The target is the GxxExxY protein from a Saprospiraceae bacterium.

Target sequence: MAENRISELLLKAAFNVHKNVGPGLMTGSYIPCLAYEIRKSGLTVECHKKMPLVYGDLKVNVGYAVDLLVEKRVLVNIKNCEKFSDLDMAKMQTYLKLSGCKMGYLINFNVPTLKTGIRRVLFSHIYKSDAVRTAS

Starting minibinder: SVEEAKKKFKKVEKAFFKFDPIMDKILEELAKNDGADEAYEKVWKEQQAVYDVYDEIDDKFEEFLKENQ

Backbone model:
């Protein structure tokens, strides 16, 4: 519902950035461009969003960071890579778990066709994460 | 009952998270083909529709757990 609407506008913005700028820049260059296009769609976005981490009784004020947080609901990490790694996917799962967000995107602008650089990641309770929690 | 609802939801979640990565792989392959833009859009729209159904079920399950605490 809300996440799919956000996704539609977010990806439209990403396509506009890639069309206008092309591949080959550093990730730090794409983040403000993408934020600019997202804001033109009327959505809120926070860049370089620092996130707290709670570990038992310990609170770490800056435990992790995401490249963009759209509408406080969708996490986005920008990559400059040949392929998304298993670590990239695992990091996003961790961030979704810790933030309480249900949906995230990995976007690699270093591709000739942006569709090949988009990966949606959904938070899941069940496979390895559930086994670890149950074992505790 | 709460236990029965938990078992049913776990089955739904399992099925969705087995299905959704398959759709991702199909989209990945379609994305490599310049002539497949229409098919890509159609598959993506259907994947969004399935997610909306799953998310609605997930939301109702969370409400059920709150009401039966």
């Amino acid at each position: 519902m809300a996440e799919n609407r956000i996704s539609e506008l977010l990806l439209k913005a990403a396509f506009n950035v890639h069309k206008n700028v092309g591949p080959g820049l550093m990730t730090g260059s794409y983040i403000p461009c993408l934020a600019y296009e997202i804001r033109k769609s009327g959505l809120t976005v926070e860049c370089h969003k620092k996130m707290p981490l709670v570990y038992g009784d310990l609170k770490v004020n800056v435990g992790y960071a995401v490249d963009l947080l759209v509408e406080k609901r969708v996490l986005v990490n920008i990559k400059n890579c040949e392929k998304f790694s298993d670590l990239d996917m695992a990091k996003m799962q961790t961030y979704l778990k810790l933030s309480g967000c249900k949906m995230g995107y990995l976007i690699n602008f270093n591709v000739p066709t942006l569709k090949t650089g988009i990966r949606r990641v959904l938070f899941s309770h069940i496979y390895k994460s559930d086994a670890v929690r149950t074992a505790s | 009952s709460v236990e029965e609802a938990k078992k049913k939801f776990k089955k739904v979640e399992k099925a969705f998270f087995k299905f959704d990565p398959i759709m991702d792989k199909i989209l990945e392959e379609l994305a490599k083909n310049d002539g497949a833009d229409e098919a890509y859009e159609k598959v993506w729209k259907e994947q969004q529709a399935v997610y909306d159904v799953y998310d609605e079920i997930d939301d109702k399950f969370e409400e059920f757990l709150k009401e039966n605490q």

All structures and outcomes here are computed predictions, with no experimental confirmation.

## Positions 20, 24 and 31

Would D20Y, D24E and A31Y strengthen the binder's grip? No, the predicted grip weakens. In the starting binder, Asp20 forms a salt bridge with target Arg120, and Ala31 rests against target Lys115 and Thr116. Lost charge pairing or crowding could be responsible, but the new design cannot be placed reliably. The starting binder remains the parent, the best design so far.

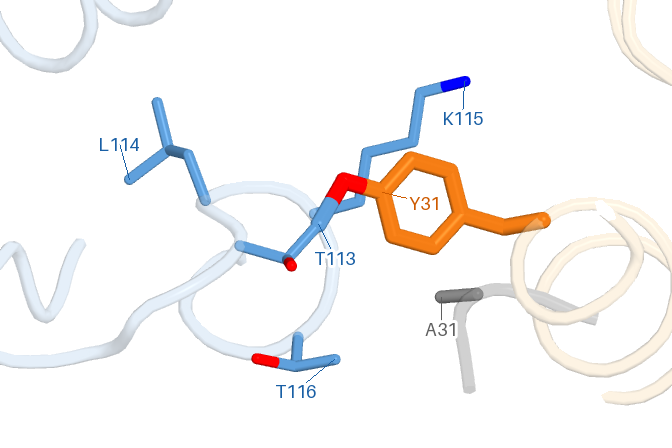
A31Y near target Lys115 and Thr116, with the old side chain gray, the new one orange and target residues blue. Only one of the repeated predictions is pictured each time, with dashes for its possible hydrogen bonds; the text follows the consensus of the predictions, so the two can differ.

## Positions 16, 20, 28 and 31

What's the binding outcome of F16W, D20E, E28Q and A31H? A predicted reduction. In the parent, these positions meet target Leu122, Arg120, Arg119 and the Lys115–Thr116 pair, respectively. No dependable binding arrangement emerges afterward, so contacts cannot single out a cause.

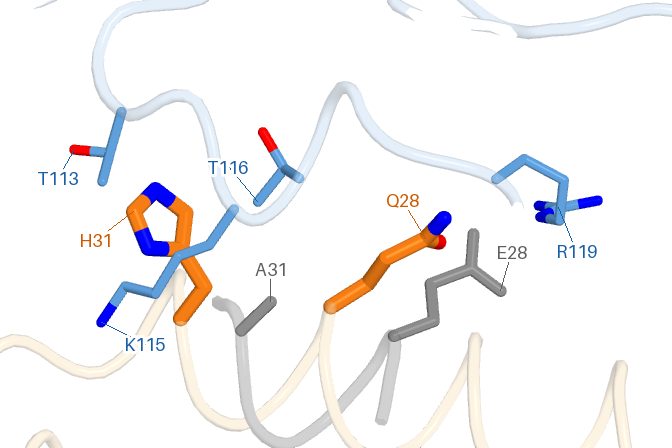
A31H and E28Q near target Lys115, Thr116 and Arg119.

## Position 44

Is W44Y worth synthesizing for tighter binding? Probably not; predicted binding looks unchanged, and the parent stays. Binder Trp44 lies against target Glu8 and Leu11, while tyrosine keeps only Leu11. Hydrogen bonds to the backbone of target Met1 and Asn4 also disappear elsewhere, yet the smaller aromatic ring seems sufficient.

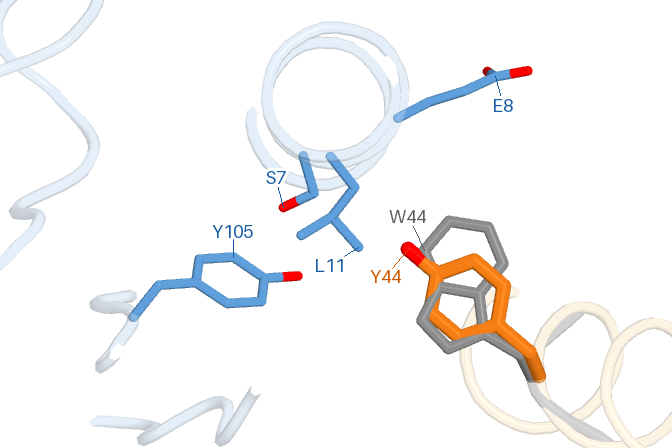
W44Y beside target Glu8 and Leu11.

## Position 52

Is D52E enhancing, neutral or detrimental for affinity? Neutral, as modelled, and it is not kept. Binder Asp52 hydrogen-bonds to target Asn4 and the Met1 backbone, whereas the longer glutamate only grazes them. Those bonds apparently contribute little.

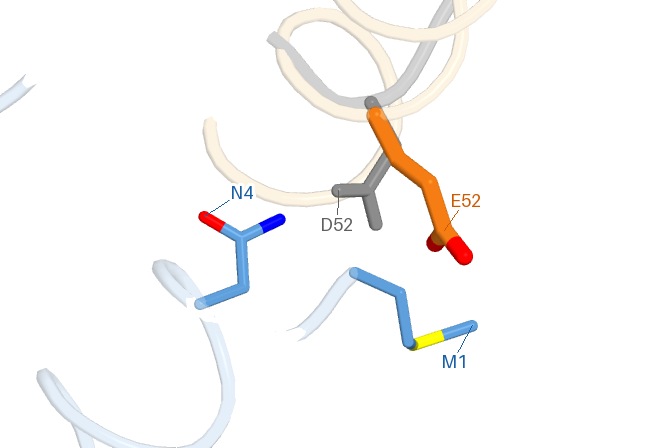
D52E beside target Met1 and Asn4.

## Positions 14, 28, 31 and 32

Does the design with K14Y, E28Q, A31W and K32S bind less well than the parent? Yes, it is predicted to. The parent's Lys14 and Lys32 make little or no target contact, while Glu28 and Ala31 sit in the interface. A large ring at position 31 may again crowd target Lys115 and Thr116, though the modelled complex is too uncertain to tell.

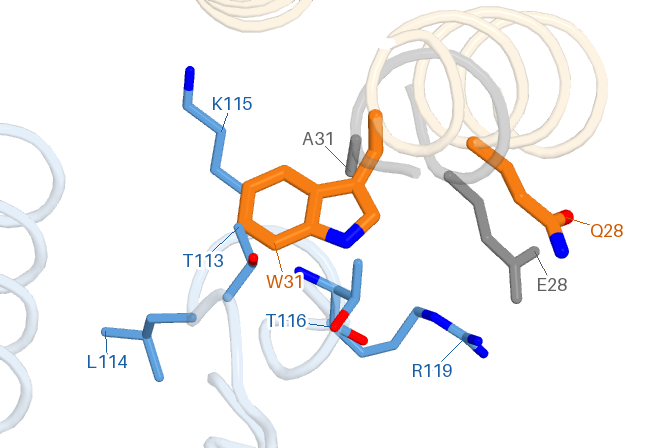
A31W and E28Q, overlaid on the parent's pose, near target Lys115, Thr116 and Arg119.

## Positions 13, 28 and 47

Put plainly, do E13H, E28D and Q47T help or harm? They harm predicted binding. In the parent, Glu13 hydrogen-bonds to the backbone of target His125, Glu28 pairs with target Arg119, and Gln47 leans on target Arg120. Any of these could be disturbed, but this design has no trustworthy placement to show which.

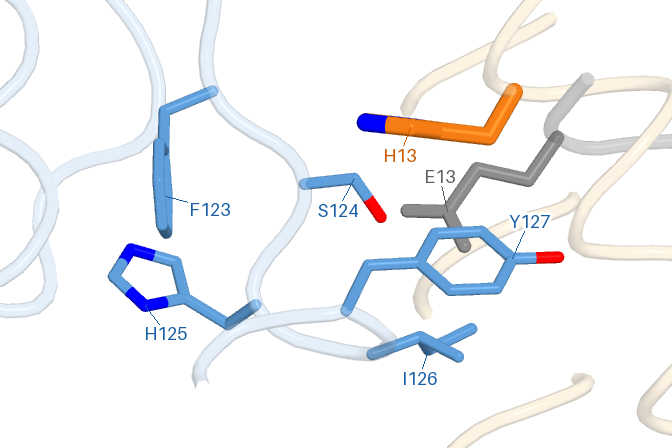
E13H beside target Ser124, His125 and Ile126.

## Position 28

Would E28Q alone strengthen the grip? Yes, it strengthens predicted binding, and this design becomes the parent. Neutral glutamine gives up the salt bridge and only brushes target Arg119, while binder Asp58 gains a hydrogen bond to target His125. The binder may settle differently, though the local contacts do not explain the gain. The earlier losses involving E28Q probably arise from its companion replacements.

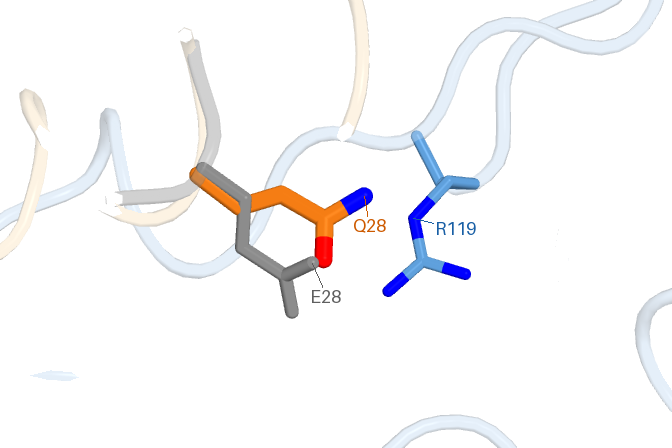
E28Q beside target Arg119.

## Positions 13, 44, 48 and 55

What comes of E13L, W44M, Q48W and D55H? A reduction in computed binding. Binder Leu13 cannot make glutamate's hydrogen bonds to the target backbone, Met44 loses target Glu8 and Leu11, and His55 touches target Lys102 without the former salt bridge. Binder Trp48 reaches target Ser7 and Glu8 but gives up side-chain hydrogen bonds to Asn4 and Arg120. The added packing apparently cannot repay these losses.

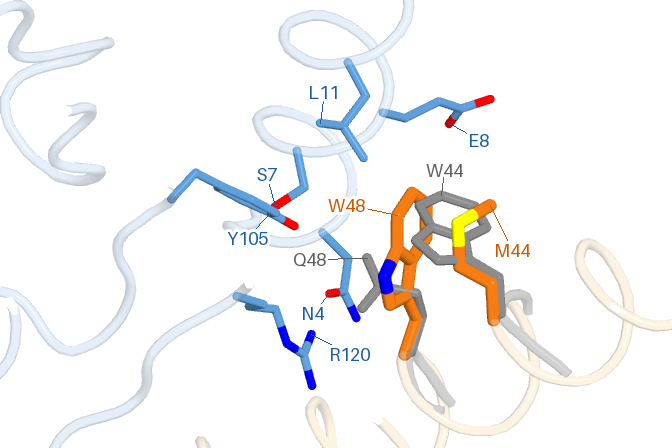
Q48W and W44M near target Asn4, Ser7, Glu8 and Leu11.

## Positions 37, 59 and 62

Is a design with D37G, D59E and E62D worth making for tighter binding? No, it is expected to bind far worse. The parent's Asp37 and Asp59 pair with target Lys115 and Lys102, respectively. Glycine removes the first charge and may loosen the binder's second helix, but without a credible complex the cause stays open.

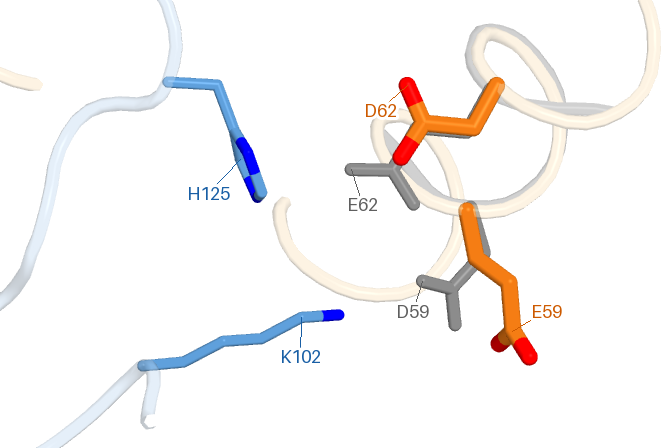
E62D and D59E, overlaid on the parent's pose, near target Lys102 and His125.

## Positions 21, 48 and 55

Are P21G, Q48N and D55S enhancing, neutral or detrimental? Strongly enhancing in the prediction, and all three carry forward. Binder Asn48 keeps glutamine's hydrogen bond to target Arg120 and its contact with Asn4. Binder Ser55 gives up a salt bridge with target Lys102 but removes a negative charge near target Glu3, which now hydrogen-bonds to binder Tyr51. Position 21 makes no lasting target contact either way, though removing proline may relax the first helix. No single replacement can take the credit.

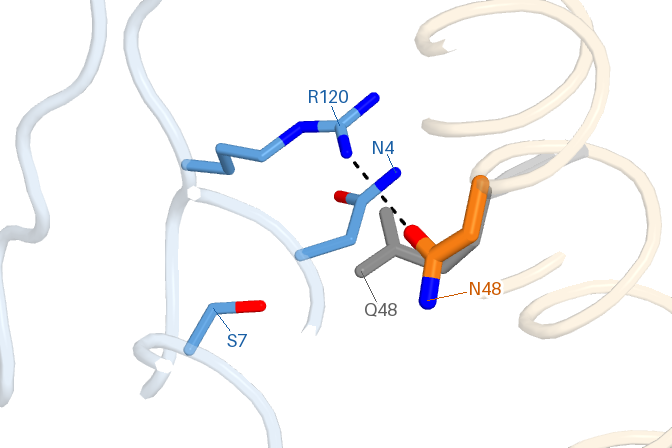
Q48N near target Asn4, Ser7 and Arg120.

## Positions 28, 55 and 59

Do Q28Y, S55H and D59Y leave the design binding less well than its parent? Yes, less well, as modelled. Binder Tyr28 trades a hydrogen bond to target Arg119 for contact with Thr116, and His55 scarcely reaches the target. Binder Tyr59 loses the salt bridge to target Lys102, although binder Glu62 picks one up. Polar partners may suit these basic target residues better than rings do.

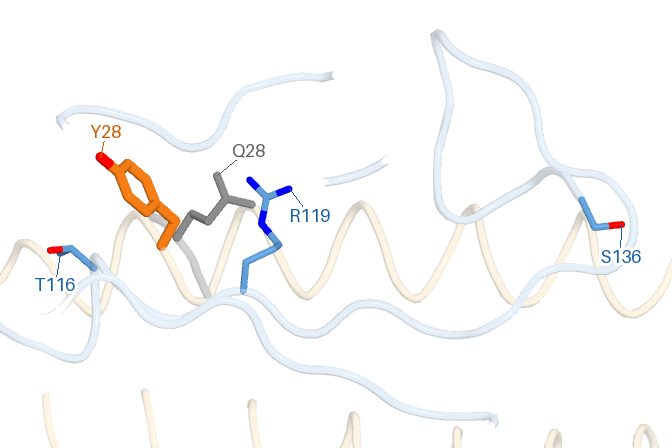
Q28Y near target Thr116 and Arg119.

## Positions 41, 50, 51 and 52

Do E41W, V50A, Y51W and D52E help or harm? They help predicted binding, giving a new parent. Where binder Glu41 has no lasting contact, Trp41 covers target Leu11, Phe15 and Lys115. Binder Trp51 loses tyrosine's hydrogen bond to target Glu3 but keeps Met103 and Leu122 and adds Lys102. Binder Ala50 stays off the interface, and Glu52 loses a hydrogen bond to target Asn4. Burying more nonpolar surface plausibly explains the gain, although neither tryptophan is tested alone.

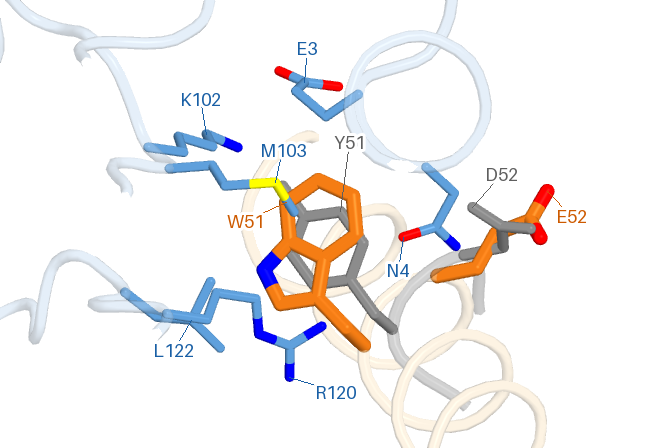
Y51W and D52E near target Asn4, Lys102, Met103 and Leu122.

## Positions 9, 58 and 65

Would F9R, D58A and L65E tighten the grip? No, the predicted grip weakens. The parent's Phe9 lies against target His125, which arginine hardly reaches, and binder Ala58 cannot keep aspartate's salt bridge to target Lys102. Either loss could matter. Position 65 makes no steady target contact before or after.

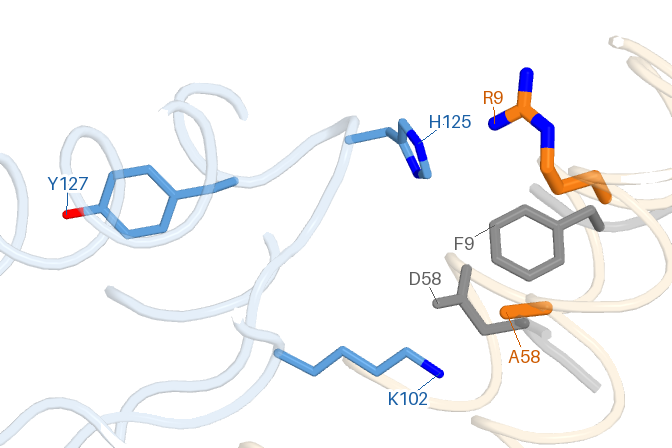
F9R and D58A near target Lys102, His125 and Tyr127.

## Position 47

What's the binding outcome of Q47S? No meaningful shift is predicted, so the parent keeps Gln47. Glutamine rests against target Arg120, while the shorter serine hydrogen-bonds to it, apparently an even exchange.

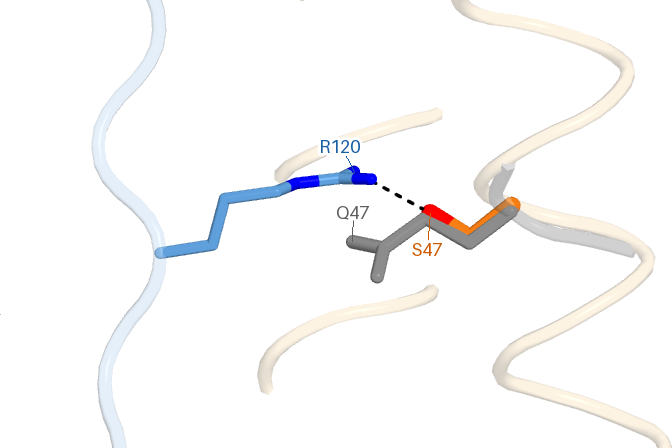
Q47S beside target Arg120.

## Positions 37, 58 and 61

Is a design with D37Y, D58Q and F61V worth synthesizing? No, it is predicted to bind worse. Salt bridges from binder Asp37 and Asp58 to target Lys115 and Lys102 vanish, and binder Trp41 also loses Lys115. Binder Gln58 hydrogen-bonds to target Lys102 and Ser124, which seemingly does not compensate. Position 61 stays off the target, though a smaller residue could alter the binder's own packing.

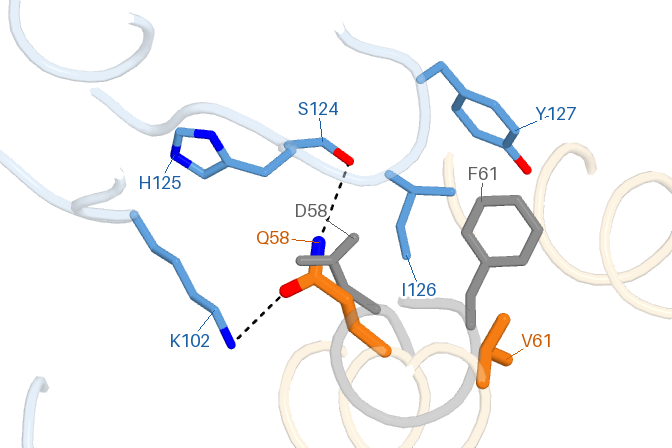
D58Q and F61V near target Lys102, Ser124 and Ile126.

## Position 51

Is W51F enhancing, neutral or detrimental? Neutral for computed affinity, so the parent keeps Trp51. Phenylalanine retains the contacts with target Lys102, Met103 and Leu122 and adds Glu3, suggesting that a smaller ring covers this patch adequately.

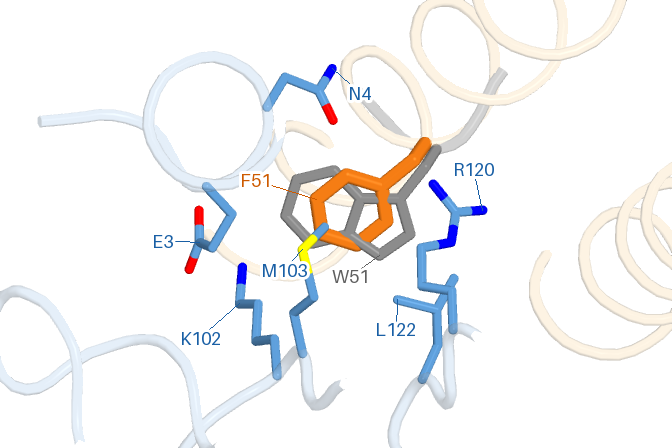
W51F near target Glu3, Lys102, Met103 and Leu122.

## What does this target want from a binder?

The best design, predicted to bind far better than the start, carries P21G, E28Q, E41W, Q48N, V50A, Y51W, D52E and D55S.

Its sequence: SVEEAKKKFKKVEKAFFKFDGIMDKILQELAKNDGADEAYWKVWKEQNAAWEVYSEIDDKFEEFLKENQ

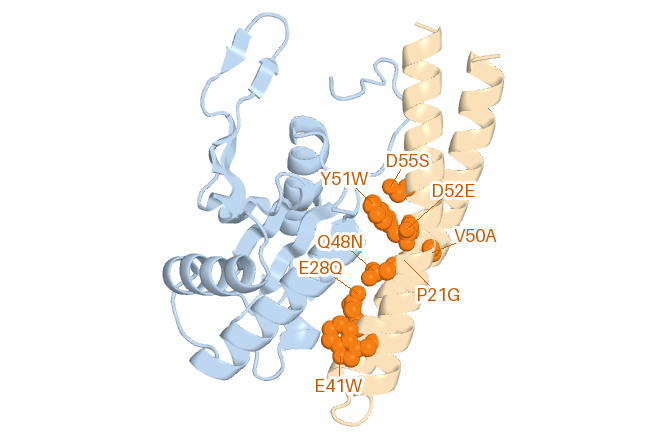
The whole final complex, with the target pale blue, the binder pale orange and side chains that differ from the start as orange spheres.

The predictions favor aromatic side chains over the target's nonpolar patches: binder positions 41 and 44 around target Leu11, and 16, 17 and 51 around target Leu122. Tyrosine serves about as well as tryptophan at 44, as does phenylalanine at 51. Binder Phe9 and Glu13 hold the target's His125 loop.

The favored designs keep aspartates at 20, 37, 58 and 59, facing target Arg120, Lys115 and Lys102. Not every salt bridge helps, however: glutamine is preferred to glutamate at 28. Neutral polar residues also suit 47 and 48, and the largest predicted gain combines Asn48, a small uncharged residue at 55 and removal of binder Pro21.

The predictions argue against bulk at 31, replacing binder Glu13 and stripping the acids at 37, 58 or 59, though each of these warnings rests on designs with several replacements.